Target, the phosphocarrier protein HPr from Pseudomonadota: MEYKKLILTNKLGLHLRAASKLSNLATTFQCDILISNGDGNKINAKSVLGITLLAAAFGTSVYIEASGKDEKEAINEIEKLFNSKFGEES

Starting design, a 94-residue minibinder: GLLLRRTVRIEGVRDKNGEPSENLVVLVQLIVYIEDGKLYGRVESLLVDKKTDDYLLPVKVYKTESVDKALARMNKTIKGVKEAPNIYEYFANQ

Backbone model:
Amino acid sequence: MEYKKLILTNKLGLHLRAASKLSNLATTFQCDILISNGDGNKINAKSVLGITLLAAAFGTSVYIEASGKDEKEAINEIEKLFNSKFGEES
Amino acid sequence: GLLLRRTVRIEGVRDKNGEPSENLVVLVQLIVYIEDGKLYGRVESLLVDKKTDDYLLPVKVYKTESVDKALARMNKTIKGVKEAPNIYEYFANQ
């Protein structure tokens, strides 16, 4: 199992466009991937419907857990997506 | 900063055969925010298969400097999605 704390640095946070990019990336991996905002409620990162319920905003922390064959690759690529601000200018 | 985020979930949208689908869901999201001292409204929409959780079409985005126009677009999108005889054609024409 790989675990990572990430920070949302895009101004709109996990709005539908960002959520769809995250779920699309997550579905390319075989491992199980969970996302949470630290309140104990873990959501399947492969579920765009689930991610929208998280409602994470700019400057907040999210926590990613990956468990399975490609768990390290999944964490690395998801971190790159967050660091690139989901391709958003700000 | 973000002032408002509201998401509406619309089920039973009509598929390619004109039939209400058990699995197709449209999410419509209104976002009101301030950027560089200006007030913006943004409406995003997404077609999803809830059984597989796969999104089926790219996210559609409408951005405006008018909150009233964003609200009007939100309402128009909800109505258009509910009334569309074929949800795939609806999204192709947006």

The site on HPr spans helical residues, including Leu16, Arg17, Ser20, Val48 and Leu49, and loop residues such as Leu12, His15 and Ser47. The binder meets it mainly with four strands. All structures and binding effects here come from computation, not measurement. Changed residues always belong to the binder, and the partners they touch to the target.

The first variant changes aspartate 54, which has no stable target contact, to arginine. This is expected to enhance affinity greatly. Arg54 reaches target Thr27, although binder Arg5 loses a hydrogen bond to the Ala56 backbone. Longer reach or altered charge may explain the gain, and the variant becomes the current lead.

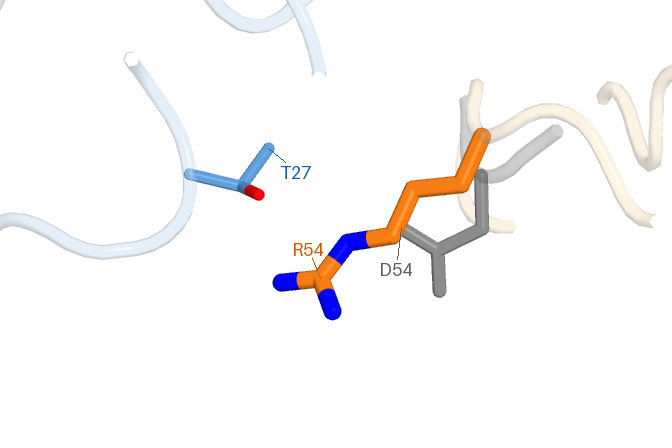
Aspartate 54 to arginine is shown beside target Thr27, with the old side chain gray, the new one orange and target residues blue. Here and below, any dashes link polar atoms that lie close in one sampled model; the text counts only contacts that most of the models share.

Threonine 7 to glycine comes with aspartate 53 to phenylalanine. Thr7 grazes Thr52, while Asp53 hydrogen-bonds to Ser47 and the Leu49 backbone. The result is a poorer predicted binder. Gly7 makes no lasting contact, and Phe53 lacks both bonds, though its backbone bonds to target Val48. The lost polar contacts are a plausible cause.

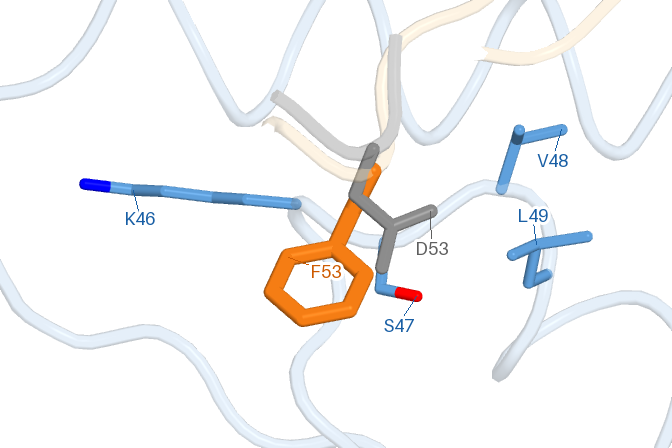
Aspartate 53 to phenylalanine appears with target Ser47, Val48 and Leu49.

Glutamate 44 to aspartate shortens a side chain that hydrogen-bonds to His15 and the backbone of Leu16 and Arg17. Predicted affinity falls sharply. Asp44 merely touches Leu16, suggesting that the charge needs glutamate's reach to be useful.

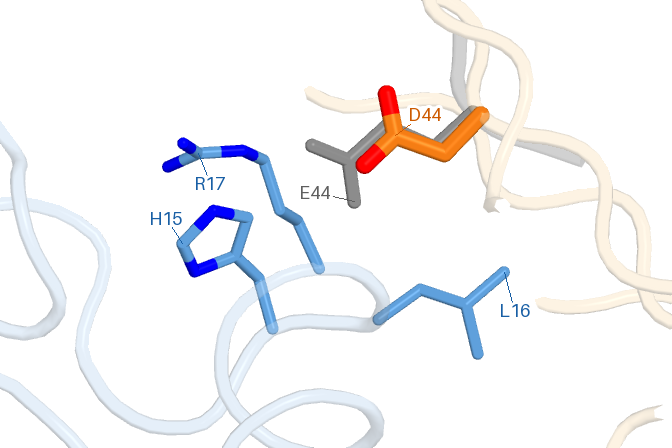
Glutamate 44 to aspartate is drawn with target His15, Leu16 and Arg17.

Leucine 27 to serine is paired with aspartate 53 to isoleucine. Leu27 sits against Leu16, Leu49 and Thr52, and Asp53 bonds to Ser47 and Leu49. The pair is expected to reduce affinity greatly. Ser27 retains only Leu16, and Ile53 meets Lys46 and Ser47 without hydrogen bonds. These losses probably outweigh a new bond from binder Arg9 to Thr52.

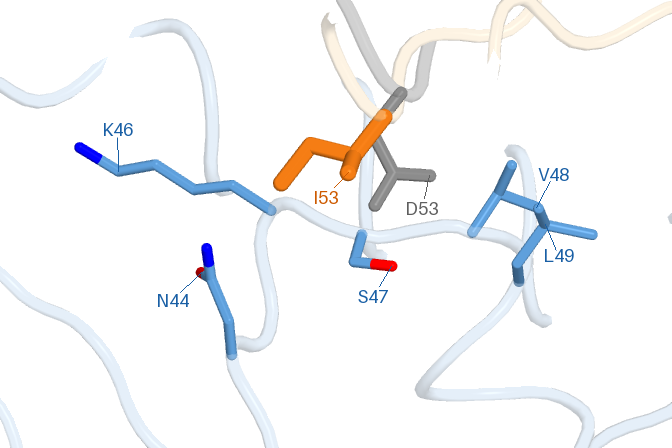
Target Lys46, Ser47 and Leu49 accompany aspartate 53 to isoleucine.

Another variant combines arginine 9 to glycine, glutamate 44 to tyrosine and arginine 54 to tyrosine. The old residues respectively brush Leu49, bond around His15 and touch Thr27. It is a far poorer predicted binder. It cannot be placed reliably on HPr, so contacts offer no explanation.

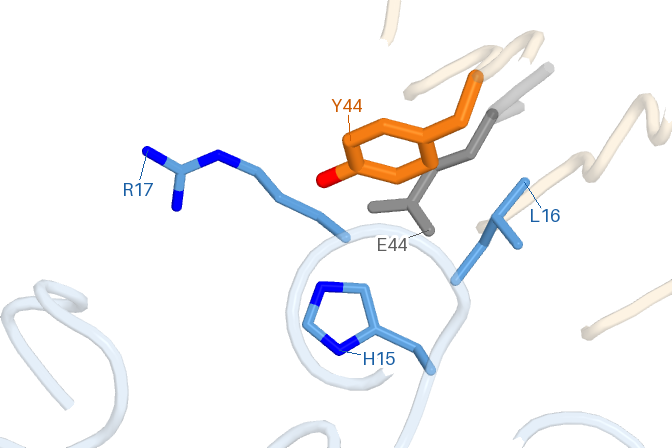
Glutamate 44 to tyrosine appears with target His15, Leu16 and Arg17.

Tyrosine 55 to valine, valine 59 to proline and threonine 77 to valine come together. Tyr55 lies against Ser20 and Asn24, loop residue Val59 meets Arg17, and helical Thr77 has no regular partner. The combination is expected to enhance affinity. Val55 touches target Ser20 and Val48, Pro59 skims Arg17 and Ser20, and Val77 stays uninvolved. The valine pairing may add hydrophobic contact, but no change is isolated. All three enter the current lead.

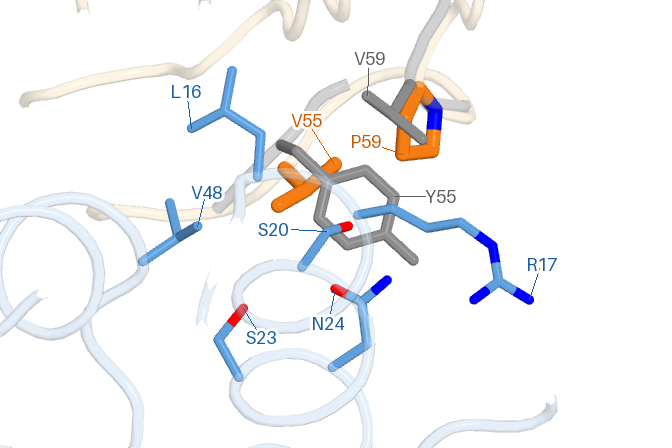
Tyrosine 55 to valine and valine 59 to proline are shown with target Arg17, Ser20, Asn24 and Val48.

Aspartate 53 to isoleucine now accompanies valine 55 to glutamate. In the current lead, Asp53 bonds to target Ser47 and the Val48 and Leu49 backbone, while Val55 touches Ser20 and Val48. Predicted affinity drops. Glu55 gains hydrogen bonds to Ser20 and Asn24, apparently too little to offset those missing at Ile53, which only rests on Ser47.

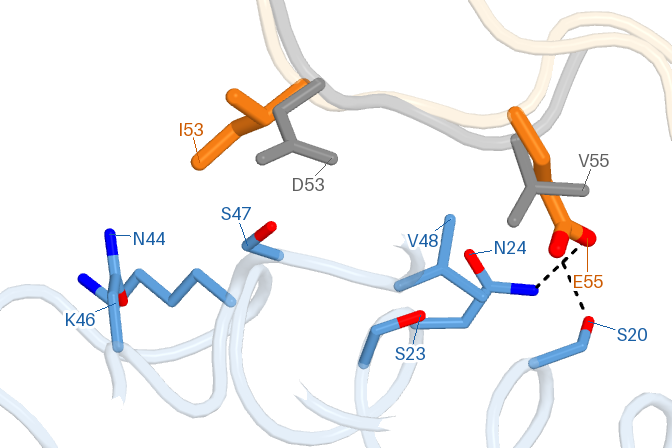
Aspartate 53 to isoleucine and valine 55 to glutamate appear with target Ser20, Asn24, Ser47 and Val48.

Glutamine 29 to threonine joins arginine 54 to leucine. Gln29 contacts His15 and Leu16, bonding to the latter's backbone, and Arg54 meets Thr27. A large reduction in affinity is expected. The binding geometry is uncertain; threonine may be too short for the backbone bond, but either change could be responsible.

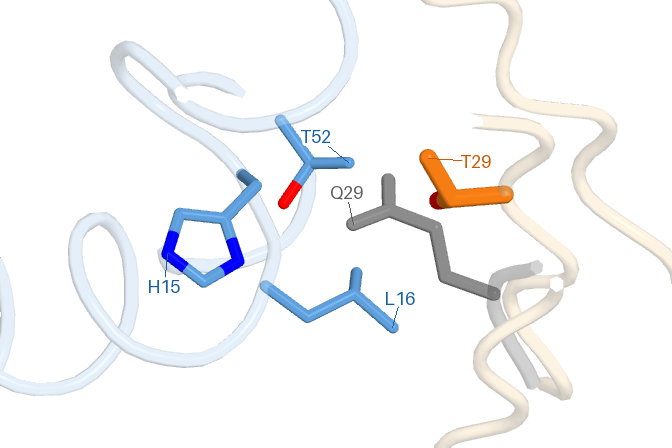
Glutamine 29 to threonine is drawn with target His15, Leu16 and Thr52.

Next come leucine 27 to isoleucine, glutamine 29 to glutamate and arginine 42 to glutamate. Leu27 and Gln29 both touch Leu16, while Arg42 touches Leu12 near the like-charged Arg17. This gives a much poorer predicted binder. Glu42 forms a salt bridge with Arg17, but Ile27 loses Thr52, Glu29 loses His15, and binder Glu44 loses its bond to Arg17. Extra acids may disturb the arrangement around Glu44.

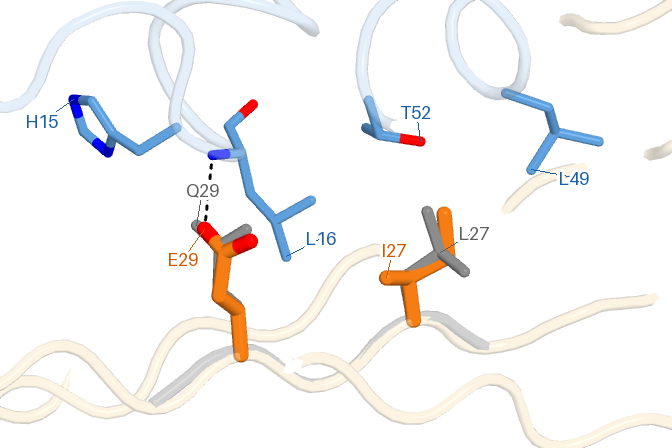
Leucine 27 to isoleucine and glutamine 29 to glutamate are shown with target His15, Leu16, Leu49 and Thr52.

Aspartate 53 to isoleucine, on its own, replaces the partner of Ser47 and the adjoining target backbone. It is expected to reduce affinity. Ile53 lies against Lys46 and Ser47, but a hydrocarbon side chain accepts no hydrogen bonds, which likely accounts for the cost.

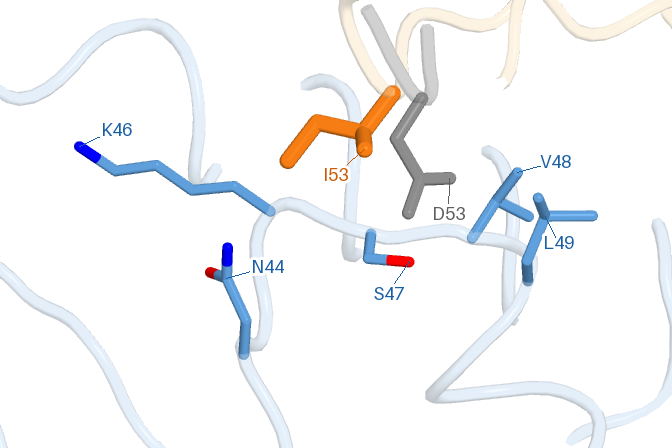
Aspartate 53 to isoleucine appears beside target Lys46, Ser47, Val48 and Leu49.

Arginine 5 to isoleucine, leucine 27 to phenylalanine and arginine 54 to methionine share a variant. Arg5 bonds to the Leu12 and Ala55 backbone, Leu27 covers Leu16, Leu49 and Thr52, and Arg54 touches Thr27. Modelled affinity is greatly reduced. Ile5 only grazes His15, Phe27 loses Thr52, and Met54 disengages, so several losses may add up.

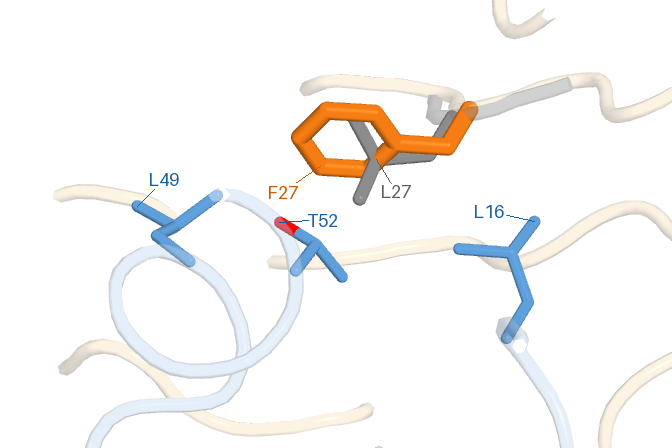
Target Leu16, Leu49 and Thr52 accompany leucine 27 to phenylalanine.

Glutamate 44 to alanine trims the side chain bonded to His15 and the neighboring backbone. The variant is a far poorer predicted binder. Ala44 touches only Leu16. Binder Arg42 gains a salt bridge with Glu88 and binder Leu46 reaches Leu16, but neither seems to replace glutamate's bonds.

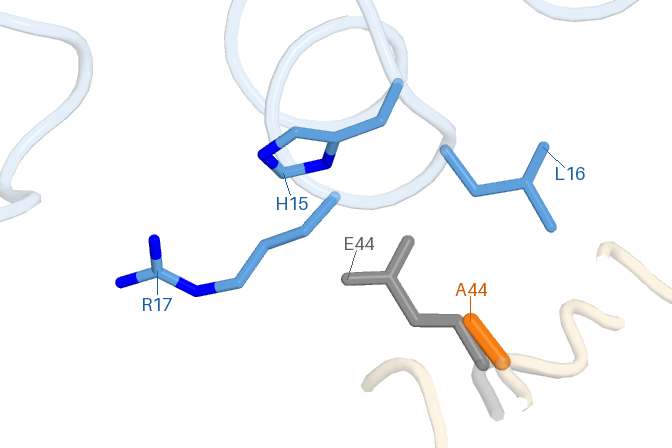
Glutamate 44 to alanine is shown with target His15, Leu16 and Arg17.

Isoleucine 31 to leucine comes with proline 59 to valine, a return to the starting residue. Ile31 contacts Leu12 and His15, while Pro59 skims Arg17 and Ser20. Together they make a better predicted binder. Val59 regains firm contact with Arg17, while Leu31 keeps only His15 and binder Arg42 also leaves Leu12. The restored contact may help, though the effects cannot be separated. Both changes join the current lead.

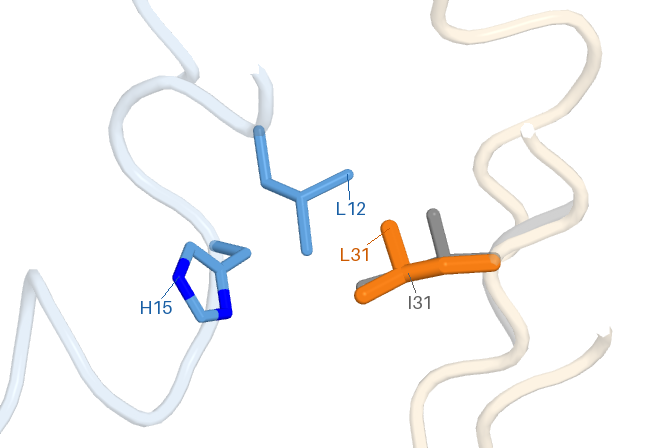
Isoleucine 31 to leucine is drawn with target Leu12 and His15.

Aspartate 53 to asparagine, valine 55 to tyrosine and asparagine 86 to serine follow. Asp53 bonds around Ser47, Val55 meets target Ser20 and Val48, and Asn86 has no stable partner. Affinity is expected to decline. Asn53 keeps a backbone bond to target Val48 but none to Ser47 or Leu49. Tyr55 meets Ser20 and Asn24, binder Leu46 leaves Ser20, and Ser86 remains uninvolved. Either the neutral amide or the bulkier ring could be responsible.

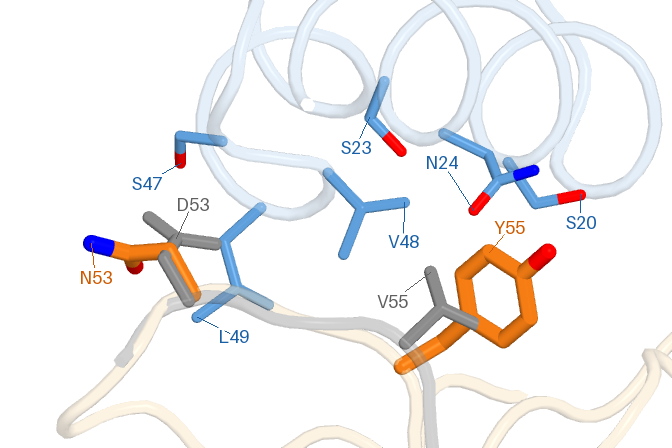
Aspartate 53 to asparagine and valine 55 to tyrosine appear with target Ser20, Asn24, Ser47 and Val48.

Glutamine 29 to methionine, glutamate 44 to isoleucine and valine 59 to isoleucine alter residues that together contact His15, Leu16 and Arg17. Predicted affinity falls steeply. No dependable complex emerges, possibly because nonpolar side chains cannot satisfy the target backbone here.

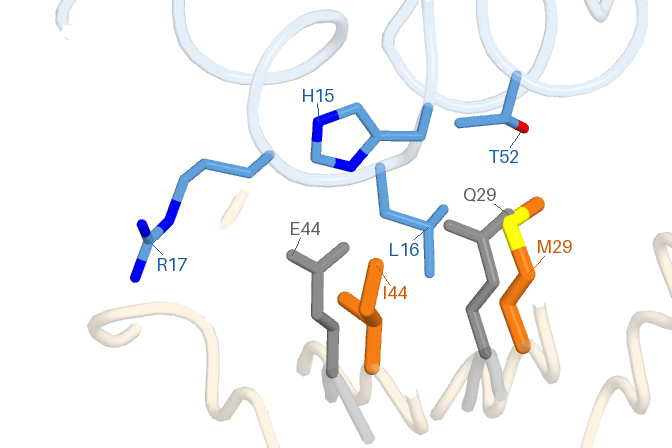
Glutamate 44 to isoleucine and glutamine 29 to methionine are shown with target His15, Leu16, Arg17 and Thr52.

Glutamate 44 to arginine reverses the charge facing His15 and the Leu16 and Arg17 backbone. This is expected to reduce affinity severely. The binder's placement is unresolved, but a long cation would plausibly suit neither backbone NH groups nor nearby Arg17.

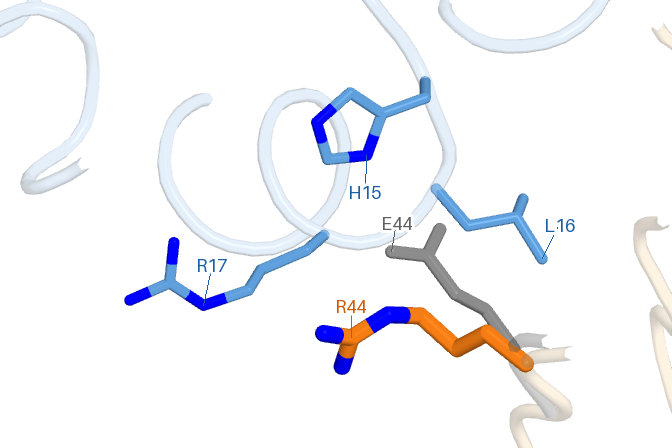
Target His15, Leu16 and Arg17 accompany glutamate 44 to arginine.

Threonine 7 to glutamine is combined with glutamine 29 to phenylalanine and aspartate 53 to tryptophan. Thr7 brushes Thr52, Gln29 bonds to Leu16, and Asp53 bonds around Ser47. The outcome is a poorer predicted binder. Gln7 stays marginal, Phe29 adds Thr52 and binder Arg5 gains backbone bonds, but binder Leu27 loses Thr52 and binder Val48 loses Leu49. Both rings forfeit their predecessors' side-chain hydrogen bonds, for which bulk apparently does not compensate.

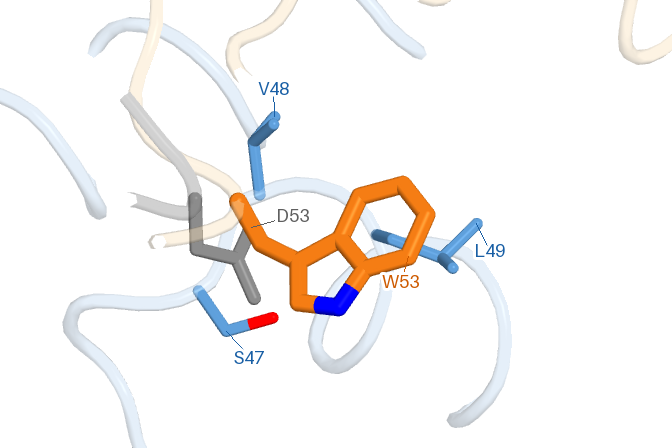
Aspartate 53 to tryptophan is drawn with target Ser47, Val48 and Leu49.

Tyrosine 33 to phenylalanine accompanies valine 55 to glutamate. Tyr33 rests on target Leu12, and Val55 on Ser20 and Val48. Predicted affinity is essentially unchanged. Phe33 keeps Leu12, Glu55 bonds to Ser20 and Asn24, and binder Leu46 shifts from Ser20 to target Val48. This looks like an even trade, and the current lead stays.

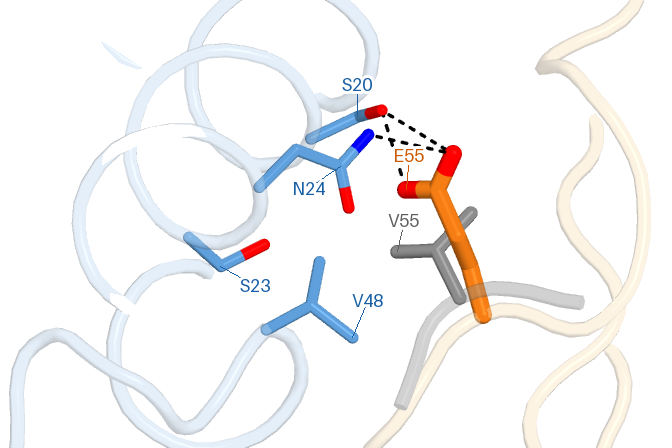
Valine 55 to glutamate appears with target Ser20, Asn24 and Val48.

Leucine 27 to lysine, glutamate 35 to aspartate and glutamate 44 to isoleucine arrive together. The old residues respectively cover the Leu16 and Leu49 patch, bond to Ser90 and bond around His15. The variant is a much poorer predicted binder. Its contacts cannot be assigned reliably, though charge on a hydrophobic patch and the loss of Glu44 are both plausible causes.

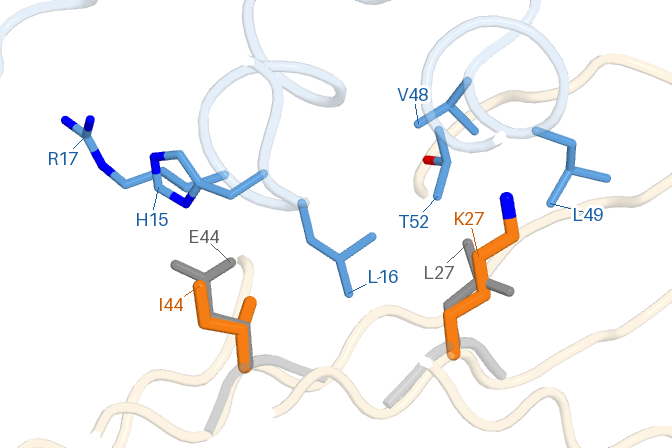
Glutamate 44 to isoleucine and leucine 27 to lysine are laid onto the earlier design's pose, beside target His15, Leu16, Arg17 and Leu49.

The best design overall carries isoleucine 31 to leucine, aspartate 54 to arginine, tyrosine 55 to valine and threonine 77 to valine, and is a far better predicted binder than the start.

Its sequence is: GLLLRRTVRIEGVRDKNGEPSENLVVLVQLLVYIEDGKLYGRVESLLVDKKTDRVLLPVKVYKTESVDKALARMNKVIKGVKEAPNIYEYFANQ

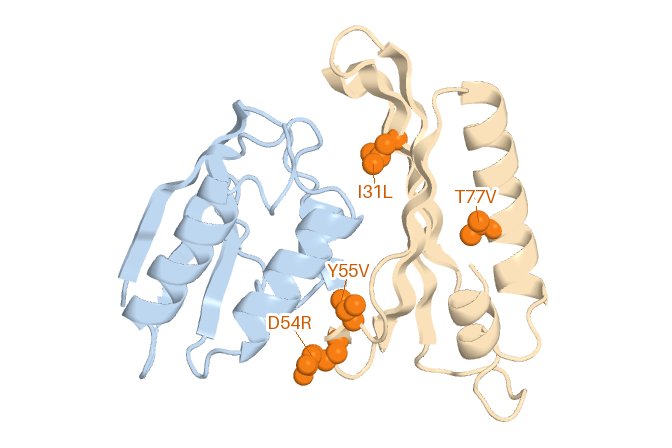
The whole complex shows the target in pale blue and the binder in pale orange, with side chains that differ from the start as orange spheres.

Against HPr, the predictions favor two precisely placed binder acids: Glu44 for His15 and the Leu16 and Arg17 backbone, and Asp53 for Ser47 and the adjoining backbone. Single changes support both, and every variant replacing either is a poorer predicted binder, even with a close chemical relative. Combined changes suggest keeping hydrophobic Leu27 against Leu16, Leu49 and Thr52, and the neutral amide of Gln29 beside His15 and Leu16.

Elsewhere on the binder, the predictions strongly favor arginine over aspartate at 54, near target Thr27. Leu31, Val55 and Val59 are favored only as parts of combinations, and Val77 has no evident interface role. Phenylalanine at 33 and glutamate at 55 appear tolerated together. The predictions argue against shortening Glu44, reversing its charge, or exchanging the hydrogen-bonding side chains at 29, 44 and 53 for hydrophobic bulk, even when new contacts appear elsewhere.